Engineer: The target is dynein light chain from Eucestoda: MNRKDSGSDSDSGMKVNVRSSDMPEAQQKEAAKVIAEALSIHTKETQVAKTIKSHFDEKYGRAWHCIVGKHFAGYVTHEQNTFMHAHIGNVSVMLFKTSS
The starting nanobody, numbered sequentially, is: QVQLQESGGGLVQPGGSLRLSCAASGLTDSKLKMSWYRQAPGKERELVATTFSLLGTTQYADSVKGRFTISRDNAKNTVSLQMNSLKPEDTAVYYCNLDLLDDNFIPSYWGQGTQVTVSS

Analyst: Every structure here, and every gain, loss or neutral effect, is computed rather than measured.

Engineer: What happens with p.Ser53Ala + p.Leu101Val in the binder?

Analyst: This mutant is predicted to weaken binding greatly, and has no reliable pose. In the starting design, Ser53 in CDR2 hydrogen-bonds through its backbone to target Glu37, while Leu101 in CDR3 rests against target Ala32 and Lys33. The shorter valine may not reach them, but either mutation could be responsible.

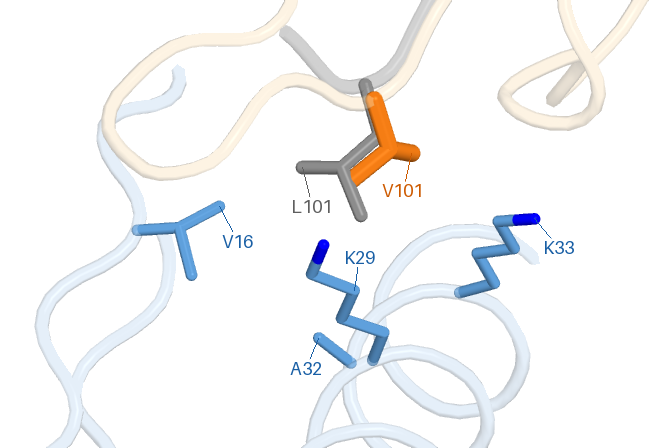
Binder p.Leu101Val near target Val16, Lys29, Ala32 and Lys33, with the old side chain gray, the new orange and the target blue. Only one of the repeated predictions is pictured each time, with dashes for its possible hydrogen bonds; the text follows the consensus of the predictions, so the two can differ.

Engineer: And p.Ser30Glu + p.Ile106Phe?

Analyst: The pair is predicted to be very damaging, leaving no dependable placement. Ser30 in CDR1 only grazes target Lys33. Ile106 in CDR3 pairs its backbone with target Met14 and nestles against Met14 and Val16. A rigid ring might crowd that spot, though its effect isn't isolated.

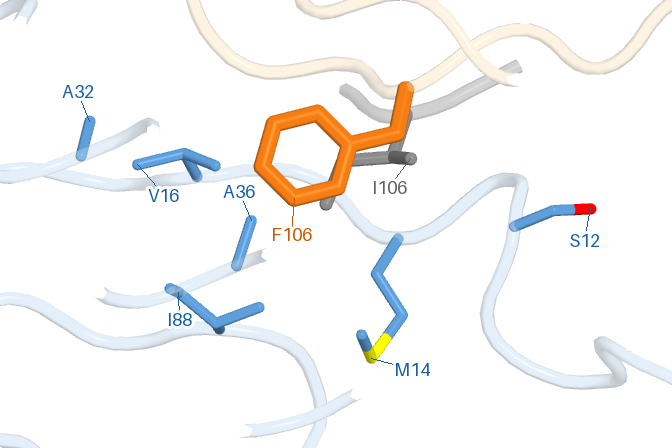
Binder p.Ile106Phe near target Met14, Val16 and Ala36.

Engineer: What about p.Leu32Tyr?

Analyst: It is predicted to weaken binding severely, with no credible complex. Leu32 in CDR1 lies against the target helix at Lys33 and Ala36. Tyrosine is longer and stiffer, so it probably fits this space poorly.

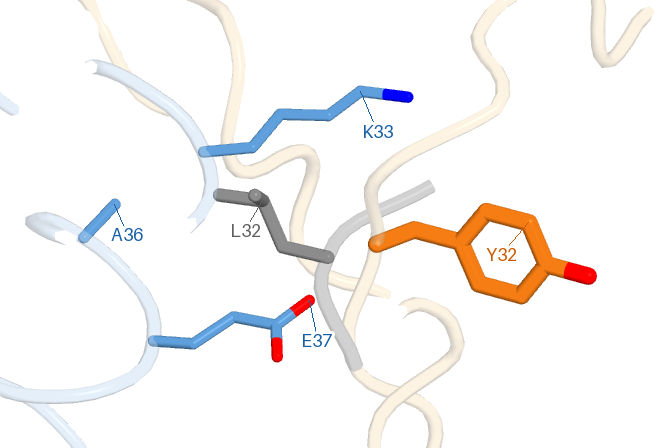
Binder p.Leu32Tyr overlaid on the earlier pose, near target Lys33, Ala36 and Glu37.

Engineer: How does p.Leu32Phe + p.Lys33Phe fare?

Analyst: It is predicted to be highly damaging, and the pose is unresolved. Besides putting a ring at binder position 32, it removes the amine with which binder Lys33 hydrogen-bonds to target Ser40. Their effects can't be separated.

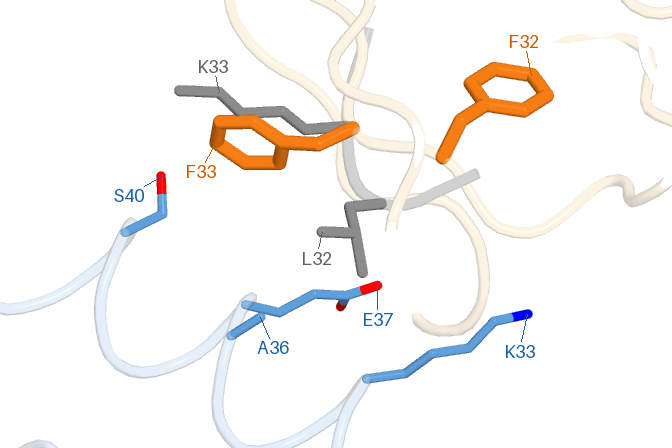
Binder p.Leu32Phe + p.Lys33Phe overlaid on the earlier pose, near target Lys33, Ala36 and Ser40.

Engineer: What does p.Leu101Arg + p.Ile106Leu do?

Analyst: Together they are predicted to weaken binding sharply, without a trustworthy pose. Arginine would bring positive charge near target Lys33, and leucine would change the branching that fits against target Met14 and Val16. Either might disturb CDR3.

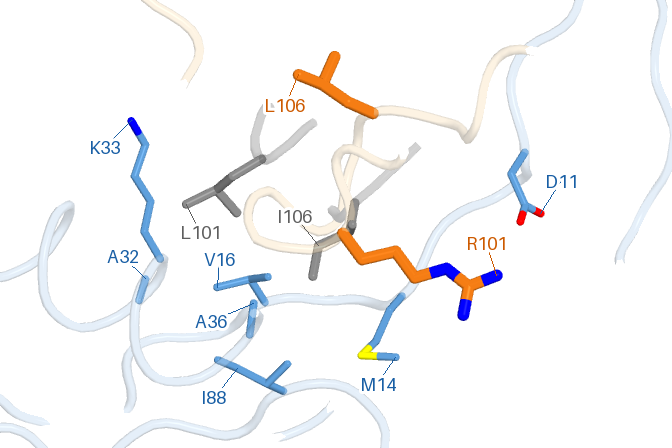
Binder p.Ile106Leu + p.Leu101Arg overlaid on the earlier pose, near target Met14, Val16 and Lys33.

Engineer: And p.Leu32Asn + p.Ile106Val?

Analyst: This mutant is predicted to be very damaging and cannot be placed with confidence. Asparagine puts a polar amide where leucine meets target Lys33 and Ala36, while valine offers target Met14 and Val16 less surface. Both plausibly cost hydrophobic contact.

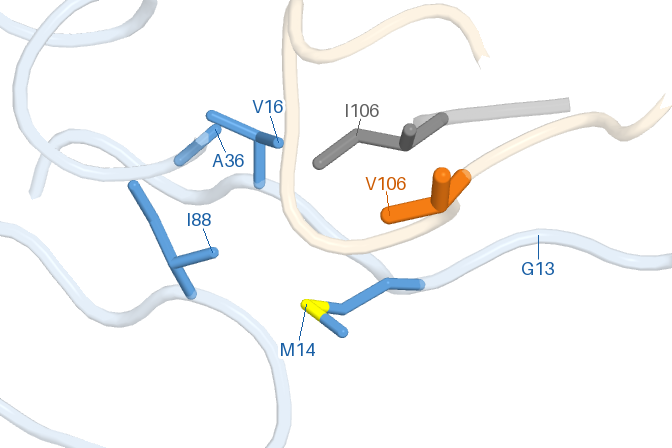
Binder p.Ile106Val overlaid on the earlier pose, near target Met14, Val16 and Ala36.

Engineer: What comes of p.Phe52Tyr + p.Asp103Gly?

Analyst: These are predicted to strengthen binding, and the mutant becomes the running best. Tyr52 in CDR2 keeps the ring's contacts with target Glu37, Ser40 and Ile41, and adds a hydrogen bond to Ser40. Asp103 in CDR3 only brushed target Val16, and glycine makes no lasting contact. Binder Leu101 loses target Ala32. The new hydroxyl is an appealing explanation, but glycine's flexibility or the removed charge could also contribute.

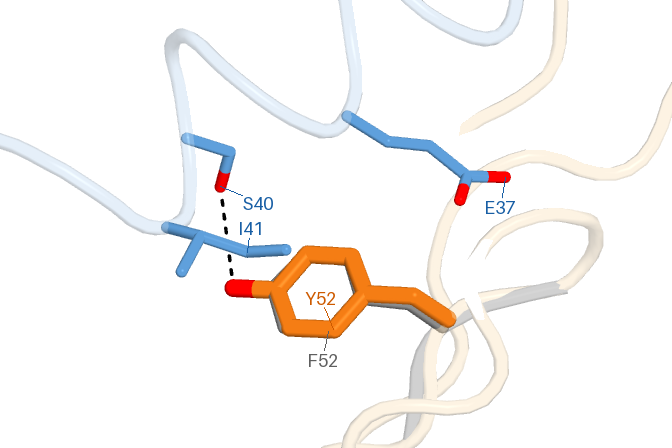
Binder p.Phe52Tyr near target Glu37, Ser40 and Ile41.

Engineer: On that background, what does p.Leu32Tyr do?

Analyst: It is again predicted to weaken binding greatly, with no reliable pose. Leu32 now sits against target Lys33 and Glu37, apparently still without room for tyrosine.

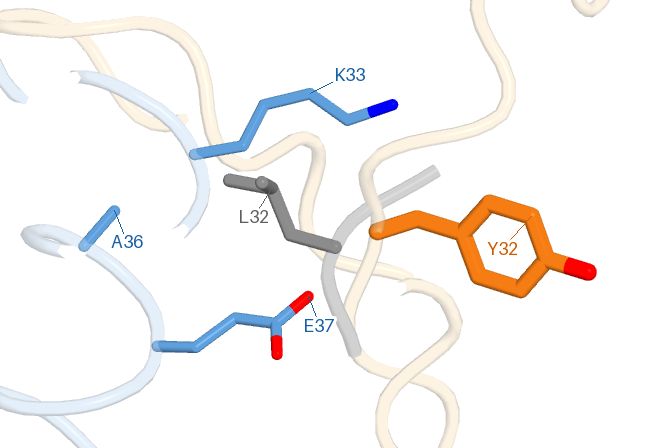
Binder p.Leu32Tyr overlaid on the earlier pose, beside target Lys33, Ala36 and Glu37.

Engineer: And p.Leu32Tyr + p.Tyr52Phe?

Analyst: The combination is predicted to be severely damaging, yielding no convincing complex. Restoring phenylalanine removes the hydroxyl available to target Ser40. Since p.Leu32Tyr does comparable harm alone, this says little about that hydroxyl's value.

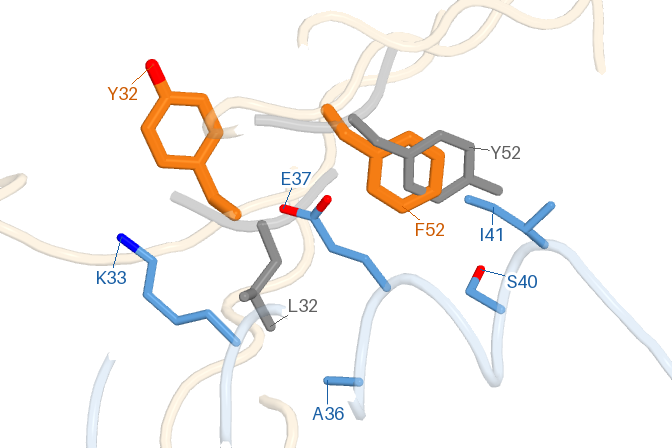
Binder p.Leu32Tyr + p.Tyr52Phe overlaid on the earlier pose, near target Lys33, Glu37 and Ser40.

Engineer: What about p.Asn104Pro?

Analyst: Proline is predicted to weaken binding drastically, and the pose becomes uncertain. Asn104 in CDR3 forms a backbone-to-backbone hydrogen bond with Val16, in a target strand. Proline lacks an amide hydrogen and restricts the backbone, so it probably disrupts that pairing.

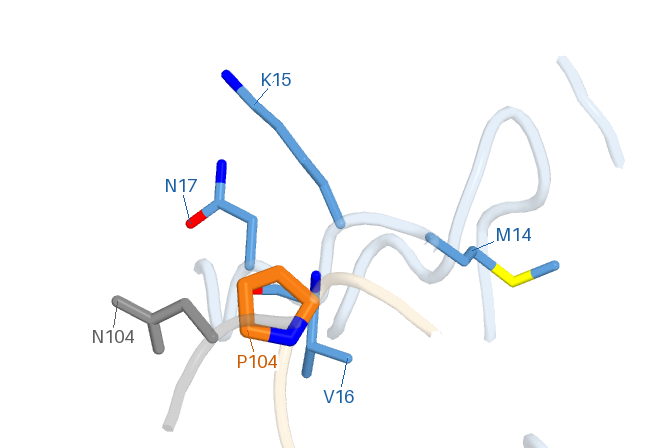
Binder p.Asn104Pro overlaid on the earlier pose, near target Met14, Lys15 and Val16.

Engineer: How does p.Leu54Val fare?

Analyst: It is predicted to be strongly advantageous, giving a new running best. Like leucine, Val54 in CDR2 contacts target Lys33 and Val34 and hydrogen-bonds through its backbone to Glu37. It now also packs against Glu37. The compact, branched side chain may let the loop sit more snugly on the helix.

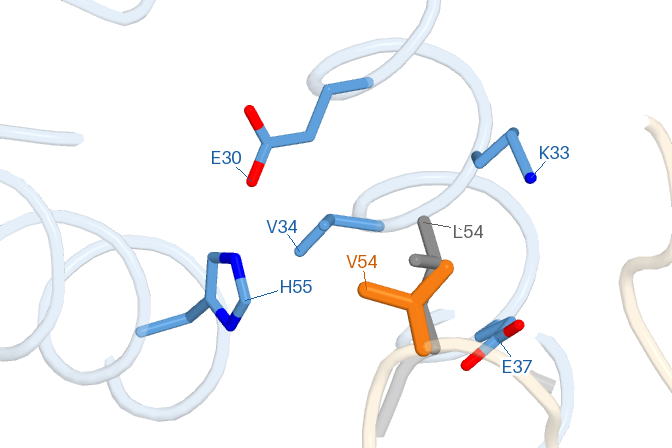
Binder p.Leu54Val near target Lys33, Val34 and Glu37.

Engineer: With Val54 carried forward, what about p.Leu32Phe + p.Tyr52Asp?

Analyst: That is predicted to be very damaging, with no dependable pose. Aspartate gives up the ring lying on target Glu37, Ser40 and Ile41, and brings negative charge near Glu37. Phenylalanine may also crowd the site Leu32 fills, so the cause is ambiguous.

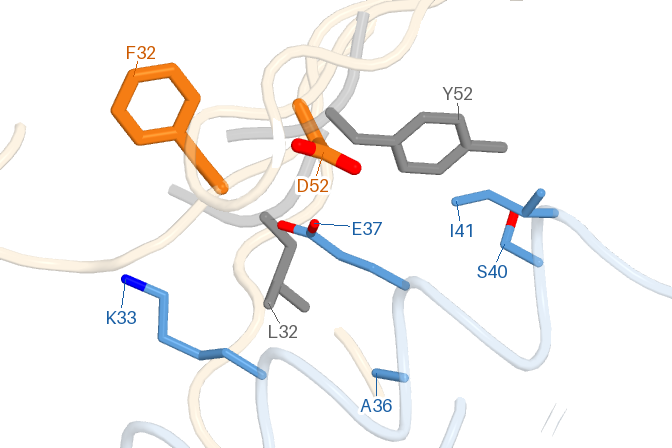
Binder p.Leu32Phe + p.Tyr52Asp overlaid on the earlier pose, near target Lys33, Glu37 and Ile41.

Engineer: And p.Lys33Arg + p.Phe105Gly?

Analyst: This mutant is predicted to weaken binding. Binder Arg33 keeps the hydrogen bond to target Ser40, but CDR3's Phe105 lay against target Lys15, whereas glycine merely skims Met14. The binder shifts, and Tyr52 loses its bond to Ser40. Binder Leu32 trades target Lys33 for Ala36, Leu55 trades Ile41 for Val34, and Leu101 gains Ala32.

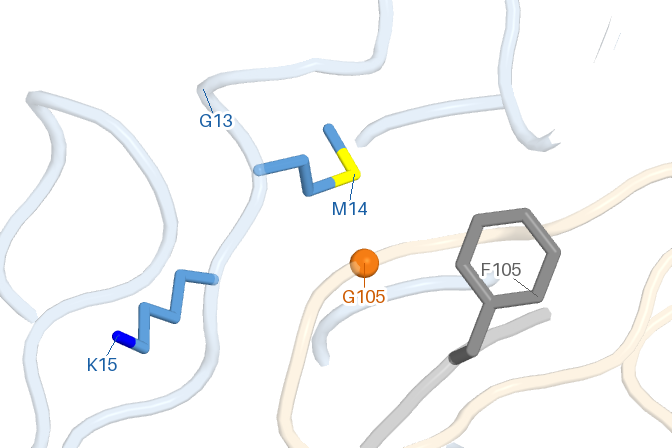
Binder p.Phe105Gly near target Gly13, Met14 and Lys15.

Engineer: What does p.Phe105Gly do alone?

Analyst: Alone it is predicted to be highly damaging. Glycine holds no steady contact and the pose moves. Binder Asn104 and Ile106 lose their backbone bonds to target Val16 and Met14, and Ile106 comes away from Val16. The ring probably helps hold this stretch in register. The contacts don't explain why the loss is milder alongside Arg33.

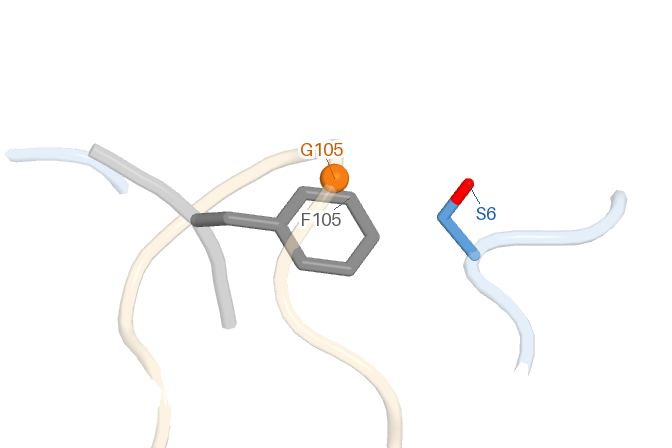
Binder p.Phe105Gly near target Ser6, with the old binder overlaid on the new pose.

Engineer: What about p.Lys33Leu?

Analyst: It is predicted to be tolerated, with little change, and the running best stays. Leucine gives up the hydrogen bond to target Ser40 and only grazes Glu37 and Ser40. The pose shifts, taking binder Leu55 and Thr57 off target Ile41. The lysine's bond therefore looks dispensable.

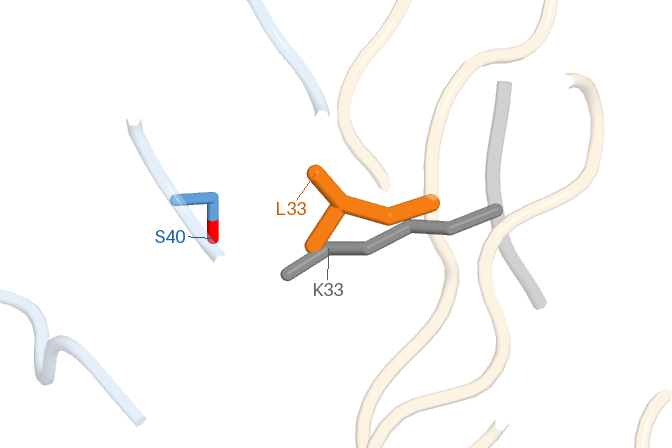
Binder p.Lys33Leu near target Ser40.

Engineer: And p.Leu32Tyr with Val54 present?

Analyst: Once more it is predicted to weaken binding severely, leaving no credible pose. The change in CDR2 apparently makes no room for tyrosine where Leu32 meets target Lys33 and Glu37.

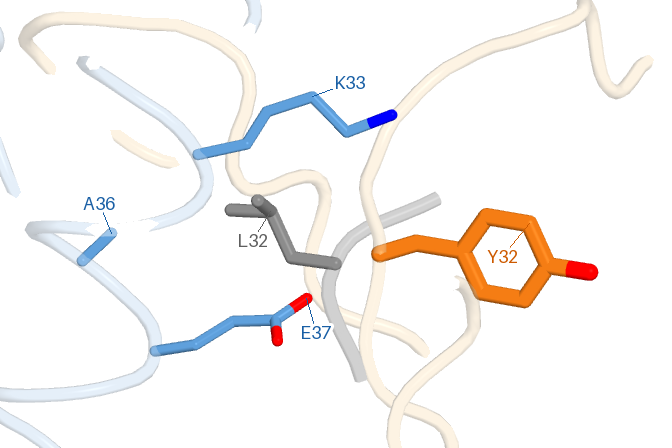
Binder p.Leu32Tyr overlaid on the earlier pose, by target Lys33, Ala36 and Glu37.

Engineer: How does p.Leu101Ile + p.Phe105Leu fare?

Analyst: The pair is predicted to be damaging. Ile101 keeps target Lys33 but exchanges Lys29 for Ala32, and binder Leu32 gains target Ala36. Leu105 only brushes target Met14 and Lys15. Losing the ring's broad face against Lys15 is a plausible cause, though isoleucine may share the blame.

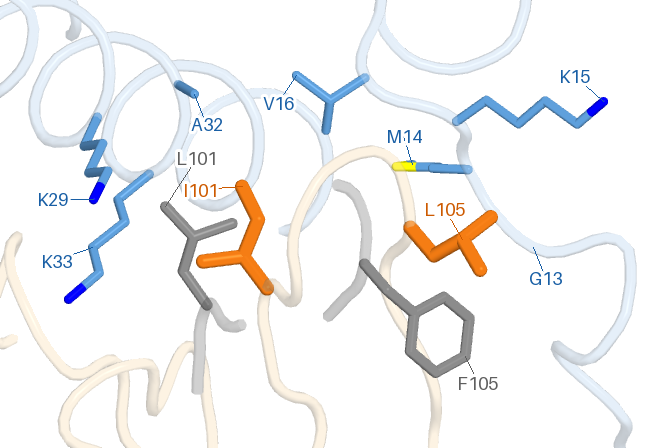
Binder p.Leu101Ile + p.Phe105Leu near target Lys15, Lys29, Ala32 and Lys33.

Engineer: What happens with p.Asn104Pro + p.Phe105Gly?

Analyst: They are predicted to weaken binding greatly, as each does alone. Pro104 loses the backbone bond to target Val16 and just grazes Gly13, while Gly105 has no lasting contact. In the shifted pose, binder Leu101 moves from target Lys33 to Glu37. Binder Lys33 and Gln59 lose their hydrogen bonds to target Ser40 and the Ile41 backbone, respectively.

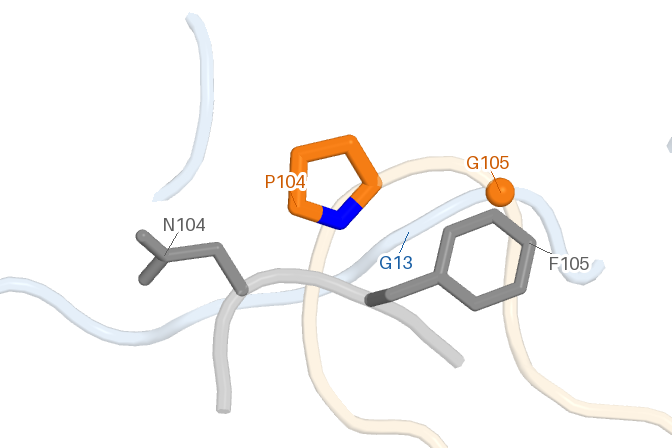
Binder p.Asn104Pro + p.Phe105Gly near target Gly13, with the old binder overlaid on the new pose.

Engineer: And p.Lys31Ala?

Analyst: This is predicted to be neutral, so it isn't kept. Lys31 in CDR1 bonds through its backbone to target Lys33, whereas alanine makes no steady contact. Binder Asp29 swaps its backbone bond to that lysine for a salt bridge, Ser53 gains a hydrogen bond to target Glu37, and Gln59 loses its bond to target Ile41. These changes may roughly cancel.

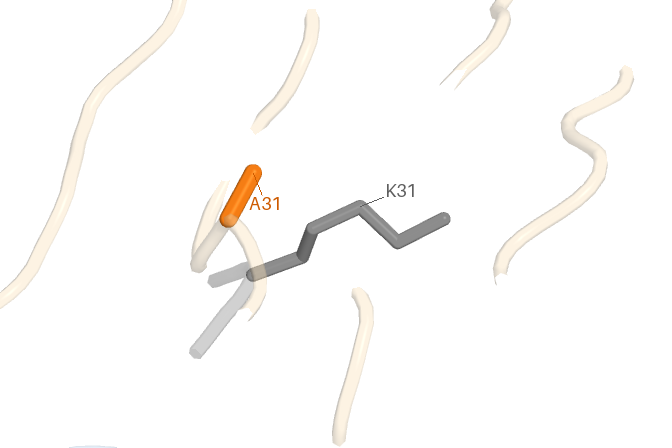
Binder p.Lys31Ala, with no target residue close enough to draw.

Engineer: Which design is best overall?

Analyst: The one carrying p.Phe52Tyr + p.Leu54Val + p.Asp103Gly. It is predicted to bind much more strongly than the start, with moderate confidence in its interface: QVQLQESGGGLVQPGGSLRLSCAASGLTDSKLKMSWYRQAPGKERELVATTYSVLGTTQYADSVKGRFTISRDNAKNTVSLQMNSLKPEDTAVYYCNLDLLDGNFIPSYWGQGTQVTVSS

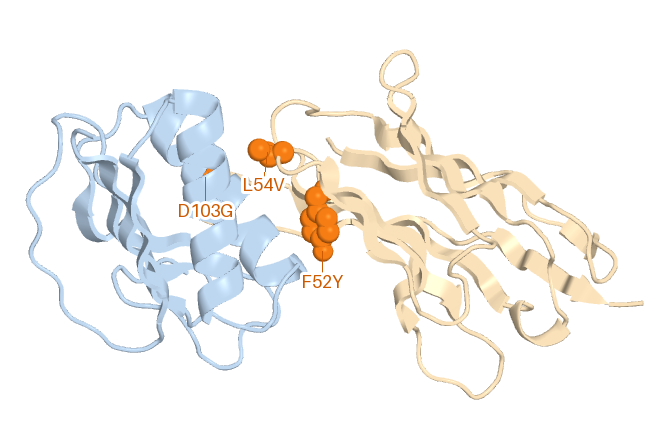
The final complex, with the target pale blue, the binder pale orange and the changed side chains as orange spheres.

Engineer: What does this target want from a binder?

Analyst: The predictions favor gripping two sites. On the target helix spanning Lys33 to Ile41, they favor binder Leu32, a compact Val54 and a ring at 52, probably tyrosine for its bond to target Ser40. The backbone of binder residues 53 to 55 holds target Glu37, while Leu55 and Leu101 add hydrophobic contact.

Along target Met14 to Val16, they favor backbone pairing from binder Asn104 and Ile106, with Phe105 lying against target Lys15. Leu101 and Ile106 seem worth keeping, although they were only changed alongside other residues.

In the binder, the predictions argue against tyrosine and probably other rings at 32, proline at 104, and shrinking Phe105. Binder Lys31 and Lys33 look more forgiving, accepting alanine and leucine respectively with little predicted change.